Engineer: What is the target, and where does the binder sit?

Analyst: It is a type 11 methyltransferase from Streptomyces, possibly a single domain. The site is largely helical, with adjoining strands and loops, and mixes charged side chains with nonpolar patches.

Engineer: Here is the target: MTPTPTATLVARDWAEIQERMLVPLYEAVYDRLEVGPGNRLLGLDCGAGLALLLAAGRGALATGVEPDPARRALARERLLEVMAAPPAPRVPYDVLLAFSPRPAELALALPAVRRGGAVVLADWGPAERCTVPQVLGGGPVARDLDAAVEAAGLVPDGSGRVFCPFGYADVDSAVRGLLSTGLYRCADPALAEKELAEALHPYERGDGAVWLPNIFRYVIARMA

And the starting minibinder, 63 residues long: MSEEREEALKKKFEEIIGDFSENGNKEFAYRLFKKVFESYLKNHPDATEEELEEFMRRVLFIR

Predicted starting complex, target first:
């Protein structure tokens, strides 16, 4: 299916502006798990694939799943192996990344992970520790990652918190980046842009840059 | 990583990002990606300068 022009523009904003804001989270997880040569990694909802590319840069073999065709096309521009749905590989993965997991997607991917393999779930930290939910008018709401681990039949193996500030060149970049997440719920695009720009004004620095501190949380679990 | 390799890494990053005029965020971008590029070099000791530049462009999503 060919993406619409608007979907393509939104996916490009994600890839060019927003996706990099999660680099501290990816790096903390990869350090904790010692991701590198010999690791086979599957990334759910991989977007334009930055997390996969970072794992590949550490020497891992990384594959992604991205249902959105516009984002998937951009991941392929980065020369990444990305599919629309979880694969059934001959050699199972030893690491699964499930950032902001949906239960059905997680369940479909788990059979591809080896026994004892790492499954990483991540999401926003508490709302009072995050600026972006305040800018968005009280969302997104962090998922209960411990409940997700239990519901999926996984064995808990630790957790951590990571400072992930979102830094933008200016308000316009921040609006485009935040809208590219799909987290702002407003039917009127022009109104959404205006409302976000107004909400971001208090976070604009003297040089015009926008700085939004956030805490993210991850849990590590193991395949039983 | 040696100080000489770290300095060369920063210099290469500045050359690449400067070509695309991401005003106001170059320092933030370097802070985000410094460790990423250091990890690449550690895990690809035989990488050529061209391979490093290609990796940087793929990471930065620069055409």
């Amino acid at each position: 299916m060919t993406p619409t022009p608007t979907a393509t523009l939104v996916a490009r904003d994600w890839a060019e502006i927003q996706e990099r804001m999660l680099v501290p989270l990816y790096e903390a997880v990869y350090d904790r798990l010692e991701v590198g040569p010999g690791n086979r990694l599957l990334g759910l909802d991989c977007g334009a694939g930055l997390a996969l590319l970072l794992a590949a840069g550490r020497g891992a073999l990384a594959t992604g799943v991205e249902p959105d065709p516009a984002r998937r096309a951009l991941a392929r521009e980065r020369l990444l192996e990305v599919m629309a749905a979880p694969p059934a590989p001959r050699v199972p993965y030893d690491v699964l990344l499930a950032f902001s997991p949906r239960p059905a997607e997680l369940a479909l991917a788990l059979p591809a992970v080896r026994r004892g393999g790492a499954v990483v779930l991540a999401d926003w930290g508490p709302a009072e520790r995050c600026t972006v939910p305040q800018v968005l008018g009280g969302g997104p709401v962090a998922r209960d990652l411990d409940a997700a681990v239990e519901a999926a039949g996984l064995v808990p193996d630790g957790s951590g918190r990571v400072f992930c500030p979102f830094g933008y060149a200016d308000v316009d970049s921040a609006v485009r980046g935040l809208l590219s997440t799909g987290l702002y719920r407003c039917a009127d695009p022009a109104l959404a842009e205006k409302e976000l720009a107004e909400a971001l004004h208090p976070y604009e620095r003297g040089d015009g840059a926008v700085w939004l501190p956030n805490i993210f949380r991850y849990v590590i679990a193991r395949m039983a | 990583m040696s100080e000489e390799r770290e300095e060369a890494l920063k210099k290469k990053f500045e050359e690449i990002i400067g070509d695309f005029s991401e005003n106001g965020n170059k320092e933030f971008a370097y802070r985000l990606f410094k460790k990423v590029f250091e990890s690449y070099l550690k895990n690809h000791p035989d990488a050529t300068e061209e391979e490093l530049e290609e990796f940087m462009r793929r990471v930065l999503f620069i055409r």

How do they meet?

Analyst: Mainly through the binder's second and third helices and its tail. All structures and binding effects here are computer predictions, not measurements. Each variant is compared with the baseline, the best design so far.

Engineer: What happens with F28N and F61Q?

Analyst: That variant scores far below the baseline, so neither swap stays. In helix 2, F28 rests against target M21, P165, G167 and W211, whereas asparagine only grazes the last two. In the tail, F61 lies against target A15, E16, L74 and R78; glutamine keeps only R78, adding a hydrogen bond. Lost packing may contribute, but this doesn't establish that either ring is required.

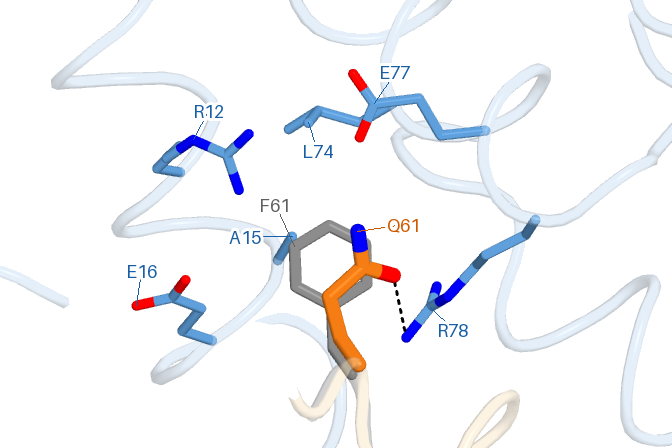
F61Q is shown with the old side chain gray, the new one orange, and target residues including A15, E16, L74 and R78 blue. The close-ups each come from a single predicted structure, whose polar contacts are dashed; the text counts only contacts that most of the models share.

Engineer: And N25G, N43H and H44N?

Analyst: They score level with the baseline, which stands. Loop position 25 only brushes the target either way. At the end of helix 2, H43 still touches target R58 but loses the hydrogen bond to its backbone, while N44 gains one to the backbone of target G57. That may be an even trade.

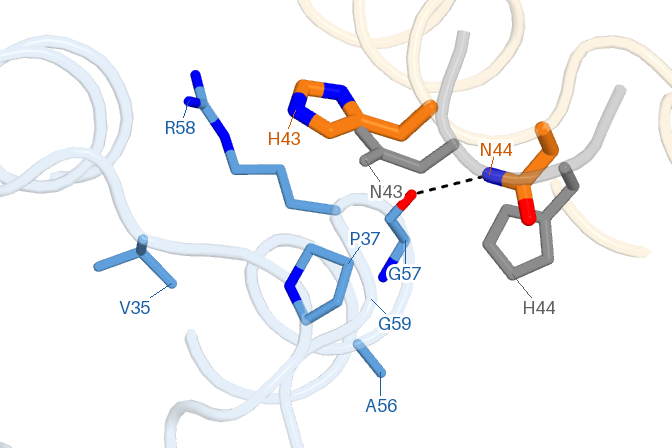
N43H and H44N are shown near target G57 and R58.

Engineer: How about E6R with R58L?

Analyst: This pair scores above the baseline and is carried forward. Position 6, in helix 1, has no lasting target contact either way. In helix 3, L58 gives up arginine's contact with target L53 and one hydrogen bond to target R78, but keeps its own backbone bond and leans on R78. Binder S39 also gains a hydrogen bond to target R58. Removing a positive charge beside R78 plausibly helps, though neither swap is isolated.

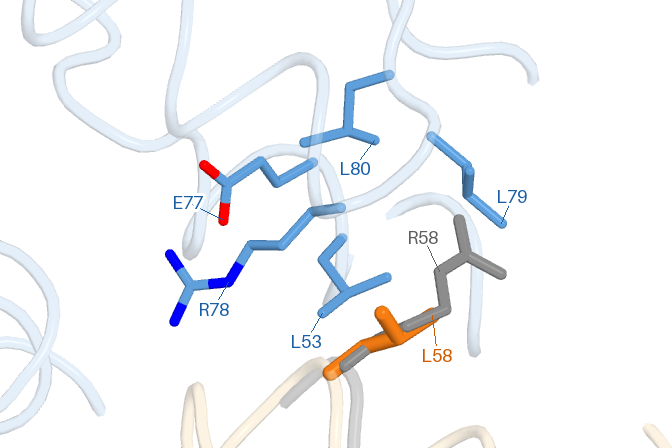
Binder swap R58L is shown beside target L53 and R78.

Engineer: What do F28V and L58D do?

Analyst: They score below the new baseline and are dropped. Of the ring's four target partners, valine reaches only W211. Aspartate retains the backbone bond to target R78 without leucine's packing. Either loss could matter.

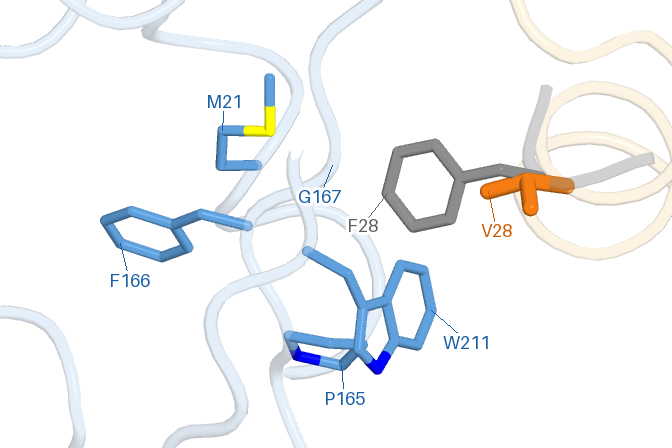
F28V is shown with target M21, P165, G167 and W211.

Engineer: And F28M, L60K and F61Y?

Analyst: Together they score far below the baseline, which holds. M28 keeps only target P165 and W211, while Y61 preserves most of the ring's contacts and hydrogen-bonds to target E77. At the end of helix 3, K60 loses the backbone bond to target R20, and binder F20, L32 and F33 also part from that arginine. Lysine may repel it, but the three effects can't be separated.

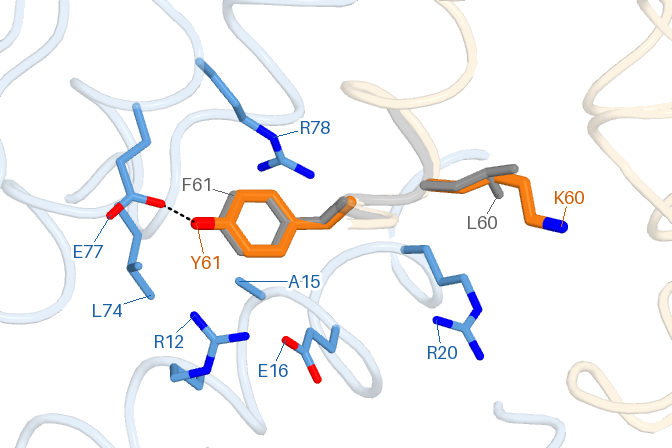
F61Y and L60K are shown near target R20, E77 and R78.

Engineer: Where do L32I, F55D and L60M land?

Analyst: Below the baseline, so they are left out. I32, in helix 2, still meets target R20, V23 and P24, and M60 keeps the backbone bond. In helix 3, D55 loses the ring's contact with target L53 and G57. A short, charged side chain probably suits that nonpolar patch poorly, although binder S39 also loses its hold on target R58.

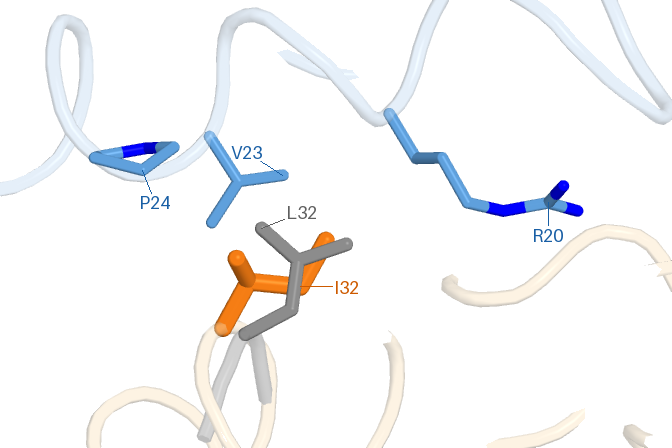
L32I is shown against target R20, V23 and P24.

Engineer: What about R31L with F55W?

Analyst: The variant scores about the same, and the baseline stays. Position 31, in helix 2, loses only a glancing touch on target W211. Tryptophan covers target L53 and G57 as phenylalanine does, suggesting that either aromatic ring serves.

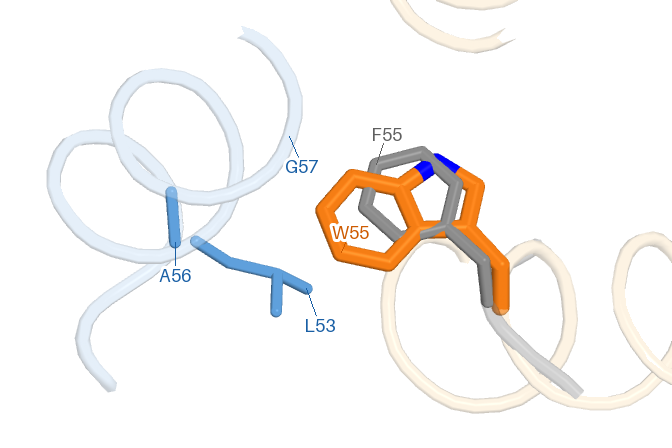
F55W is shown beside target L53, A56 and G57.

Engineer: And F28D with F61S?

Analyst: It scores level with the baseline and isn't adopted. D28 merely skims target G167 and W211, and S61 contacts only target E16. Binder R31 picks up target P165, but the contacts don't explain why losing both rings is tolerated here and so costly with F28N and F61Q.

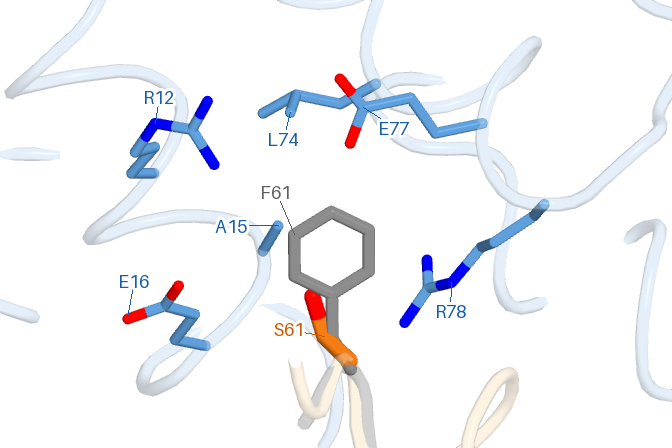
F61S is shown among target A15, E16, L74 and R78.

Engineer: How do F55N, L60F and F61V fare?

Analyst: They score far below the baseline and are discarded. Neither N55 nor V61 holds a steady target contact, and F60 loses the backbone bond to target R20. Loosening three nearby attachment points at once may account for the drop.

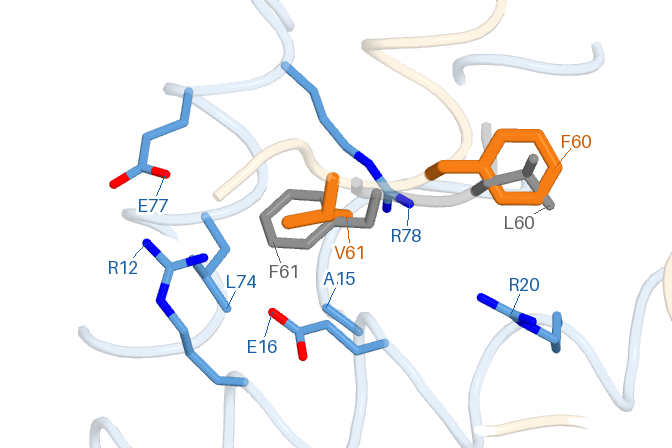
F61V and L60F are shown with target A15, R20, L74 and R78.

Engineer: What comes of L58E and F61N?

Analyst: The pair scores below the baseline, which remains. E58 keeps the backbone bond to target R78 but no longer nestles against it, despite their opposite charges. N61 touches R78 and hydrogen-bonds to the backbone of target A15, while losing target E16, L74 and E77. The new bond apparently doesn't offset the other changes.

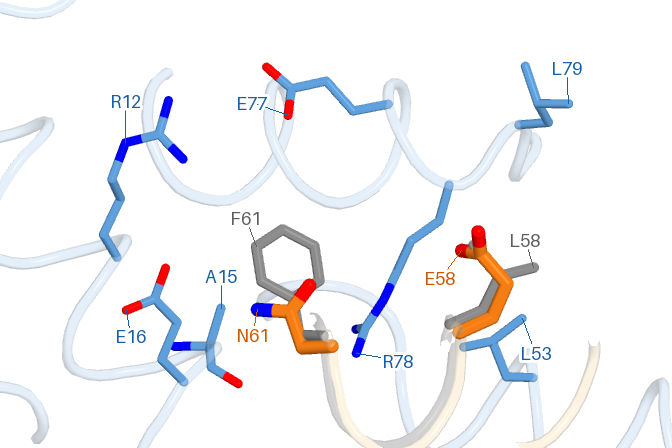
F61N and L58E are shown near target A15, L53 and R78.

Engineer: And N23D, N43H and H44N?

Analyst: This variant scores above the baseline and replaces it. In the loop, D23 loses a faint touch on target A169, while binder N25 settles against target Y168. As before, H43 rests on target R58, N44 bonds to the backbone of target G57, and binder Y40 reaches G57 too. The same two swaps at 43 and 44 bring no gain alongside N25G, so the difference may lie in D23, in keeping N25, or in the changed baseline.

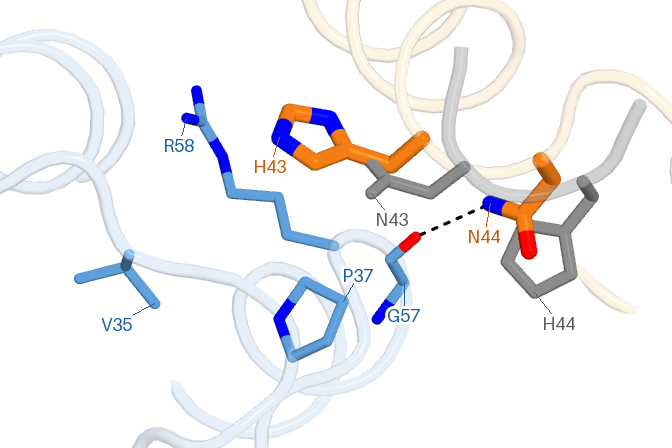
N43H and H44N are shown with target V35, P37, G57 and R58.

Engineer: What about K10L, R31Y and L41I?

Analyst: They score on a par with the baseline and aren't kept. Helical positions 10 and 41 have no steady target contact before or after. Y31 gains target P165, and binder E27 forms a salt bridge with target R205, but binder Y40 leaves target G57. Extra contacts need not improve predicted binding.

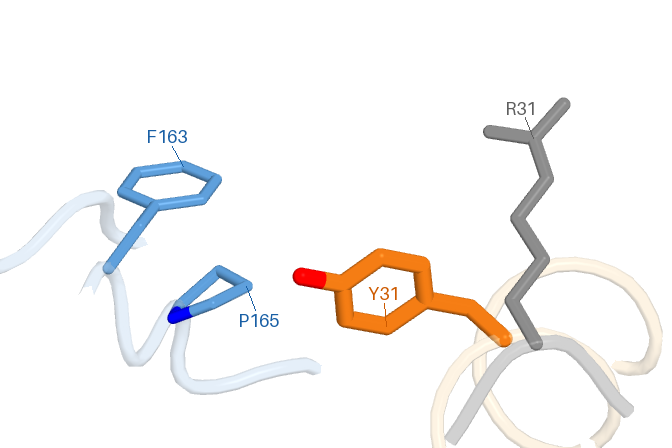
R31Y is shown beside target F163 and P165.

Engineer: How do F20L, S39D and F61G compare?

Analyst: They score below the baseline, leaving it in place. L20, in helix 1, gains only a light touch on target R20. D39 replaces a hydrogen bond to target R58 with a salt bridge, but sits near the target's acidic E27 and D31. Glycine gives up the ring's packing on target A15, L74, E77 and R78. Charge repulsion and a more flexible tail are both possible causes.

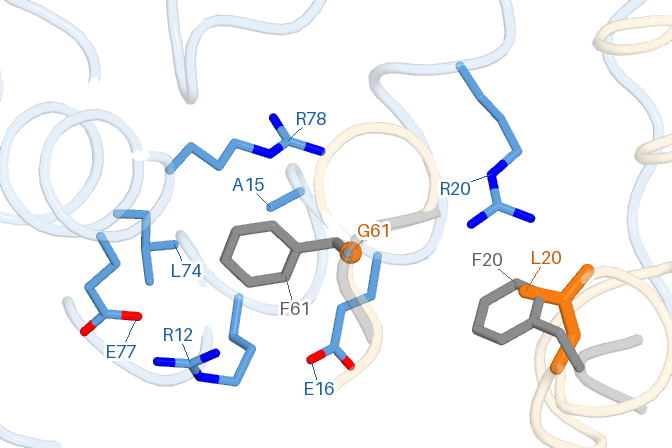
F61G and F20L are shown with target A15, R20, L74 and R78.

Engineer: And G24A with D46N?

Analyst: They score about even with the baseline, so it stands. Both are in loops. A24 still brushes target A169 but loses glycine's faint contact with target D207 and A209, and position 46 stays off the interface.

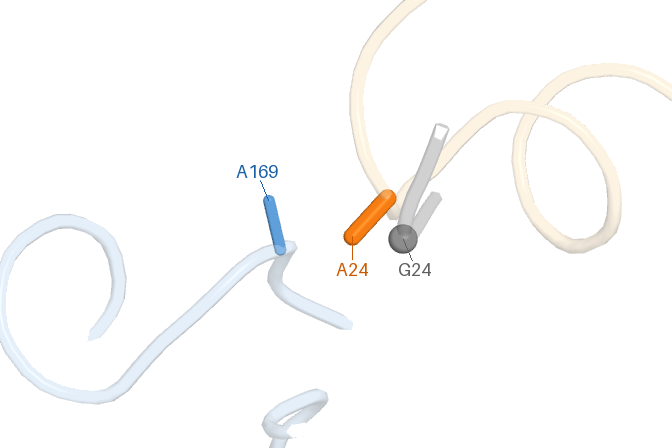
G24A is shown next to target A169.

Engineer: What happens with S21P, L58R and F61G?

Analyst: That combination scores below the baseline and is set aside. Loop position 21 has no steady contact either way. Binder R58 regains a hydrogen bond to the backbone of target R78 but loses leucine's packing on that residue, and G61 hardly reaches it. Both losses may count, though proline could also strain the loop.

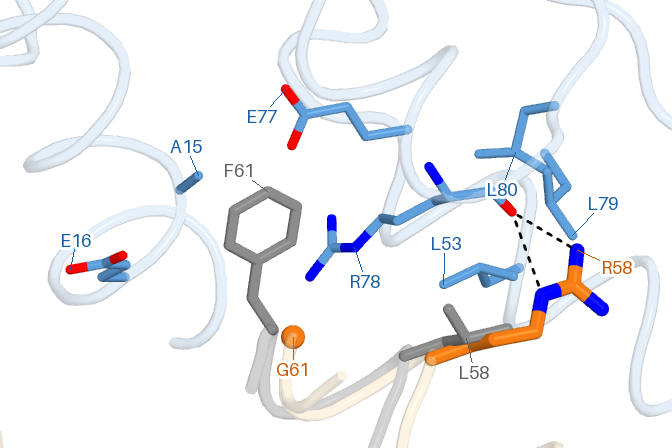
L58R and F61G are shown near target L53, E77 and R78.

Engineer: Which design is best overall?

Analyst: The one carrying E6R, N23D, N43H, H44N and R58L. It scores far above the start, and its interface is predicted with confidence.

Its sequence is: MSEERREALKKKFEEIIGDFSEDGNKEFAYRLFKKVFESYLKHNPDATEEELEEFMRLVLFIR

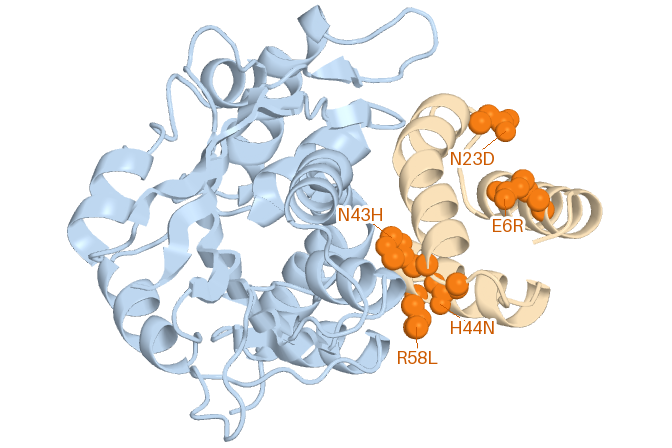
The final complex is shown with the target pale blue, the binder pale orange, and side chains that differ from the start as orange spheres.

Engineer: So what does this target want from a binder?

Analyst: The predictions favor a nonpolar face with polar edges. Binder L32, F33 and V36 cover the target helix from R20 to E27, while K35 pairs with target D31 and S39 bonds to target R58. Helix 3 does best with an aromatic ring at 55 over target L53 and G57, leucine at 58, and backbone bonds from 58 and 59 to target R78 and from 60 to target R20. H43 and N44 are favored in company with D23 and N25.

Phenylalanine is the safer choice at 28 and 61, although one variant loses both without penalty. The predictions argue against small polar residues at 55, charge at 58, aspartate at 39, and swaps that break the backbone bond at 60. Every variant combines swaps, so each of these preferences remains an inference.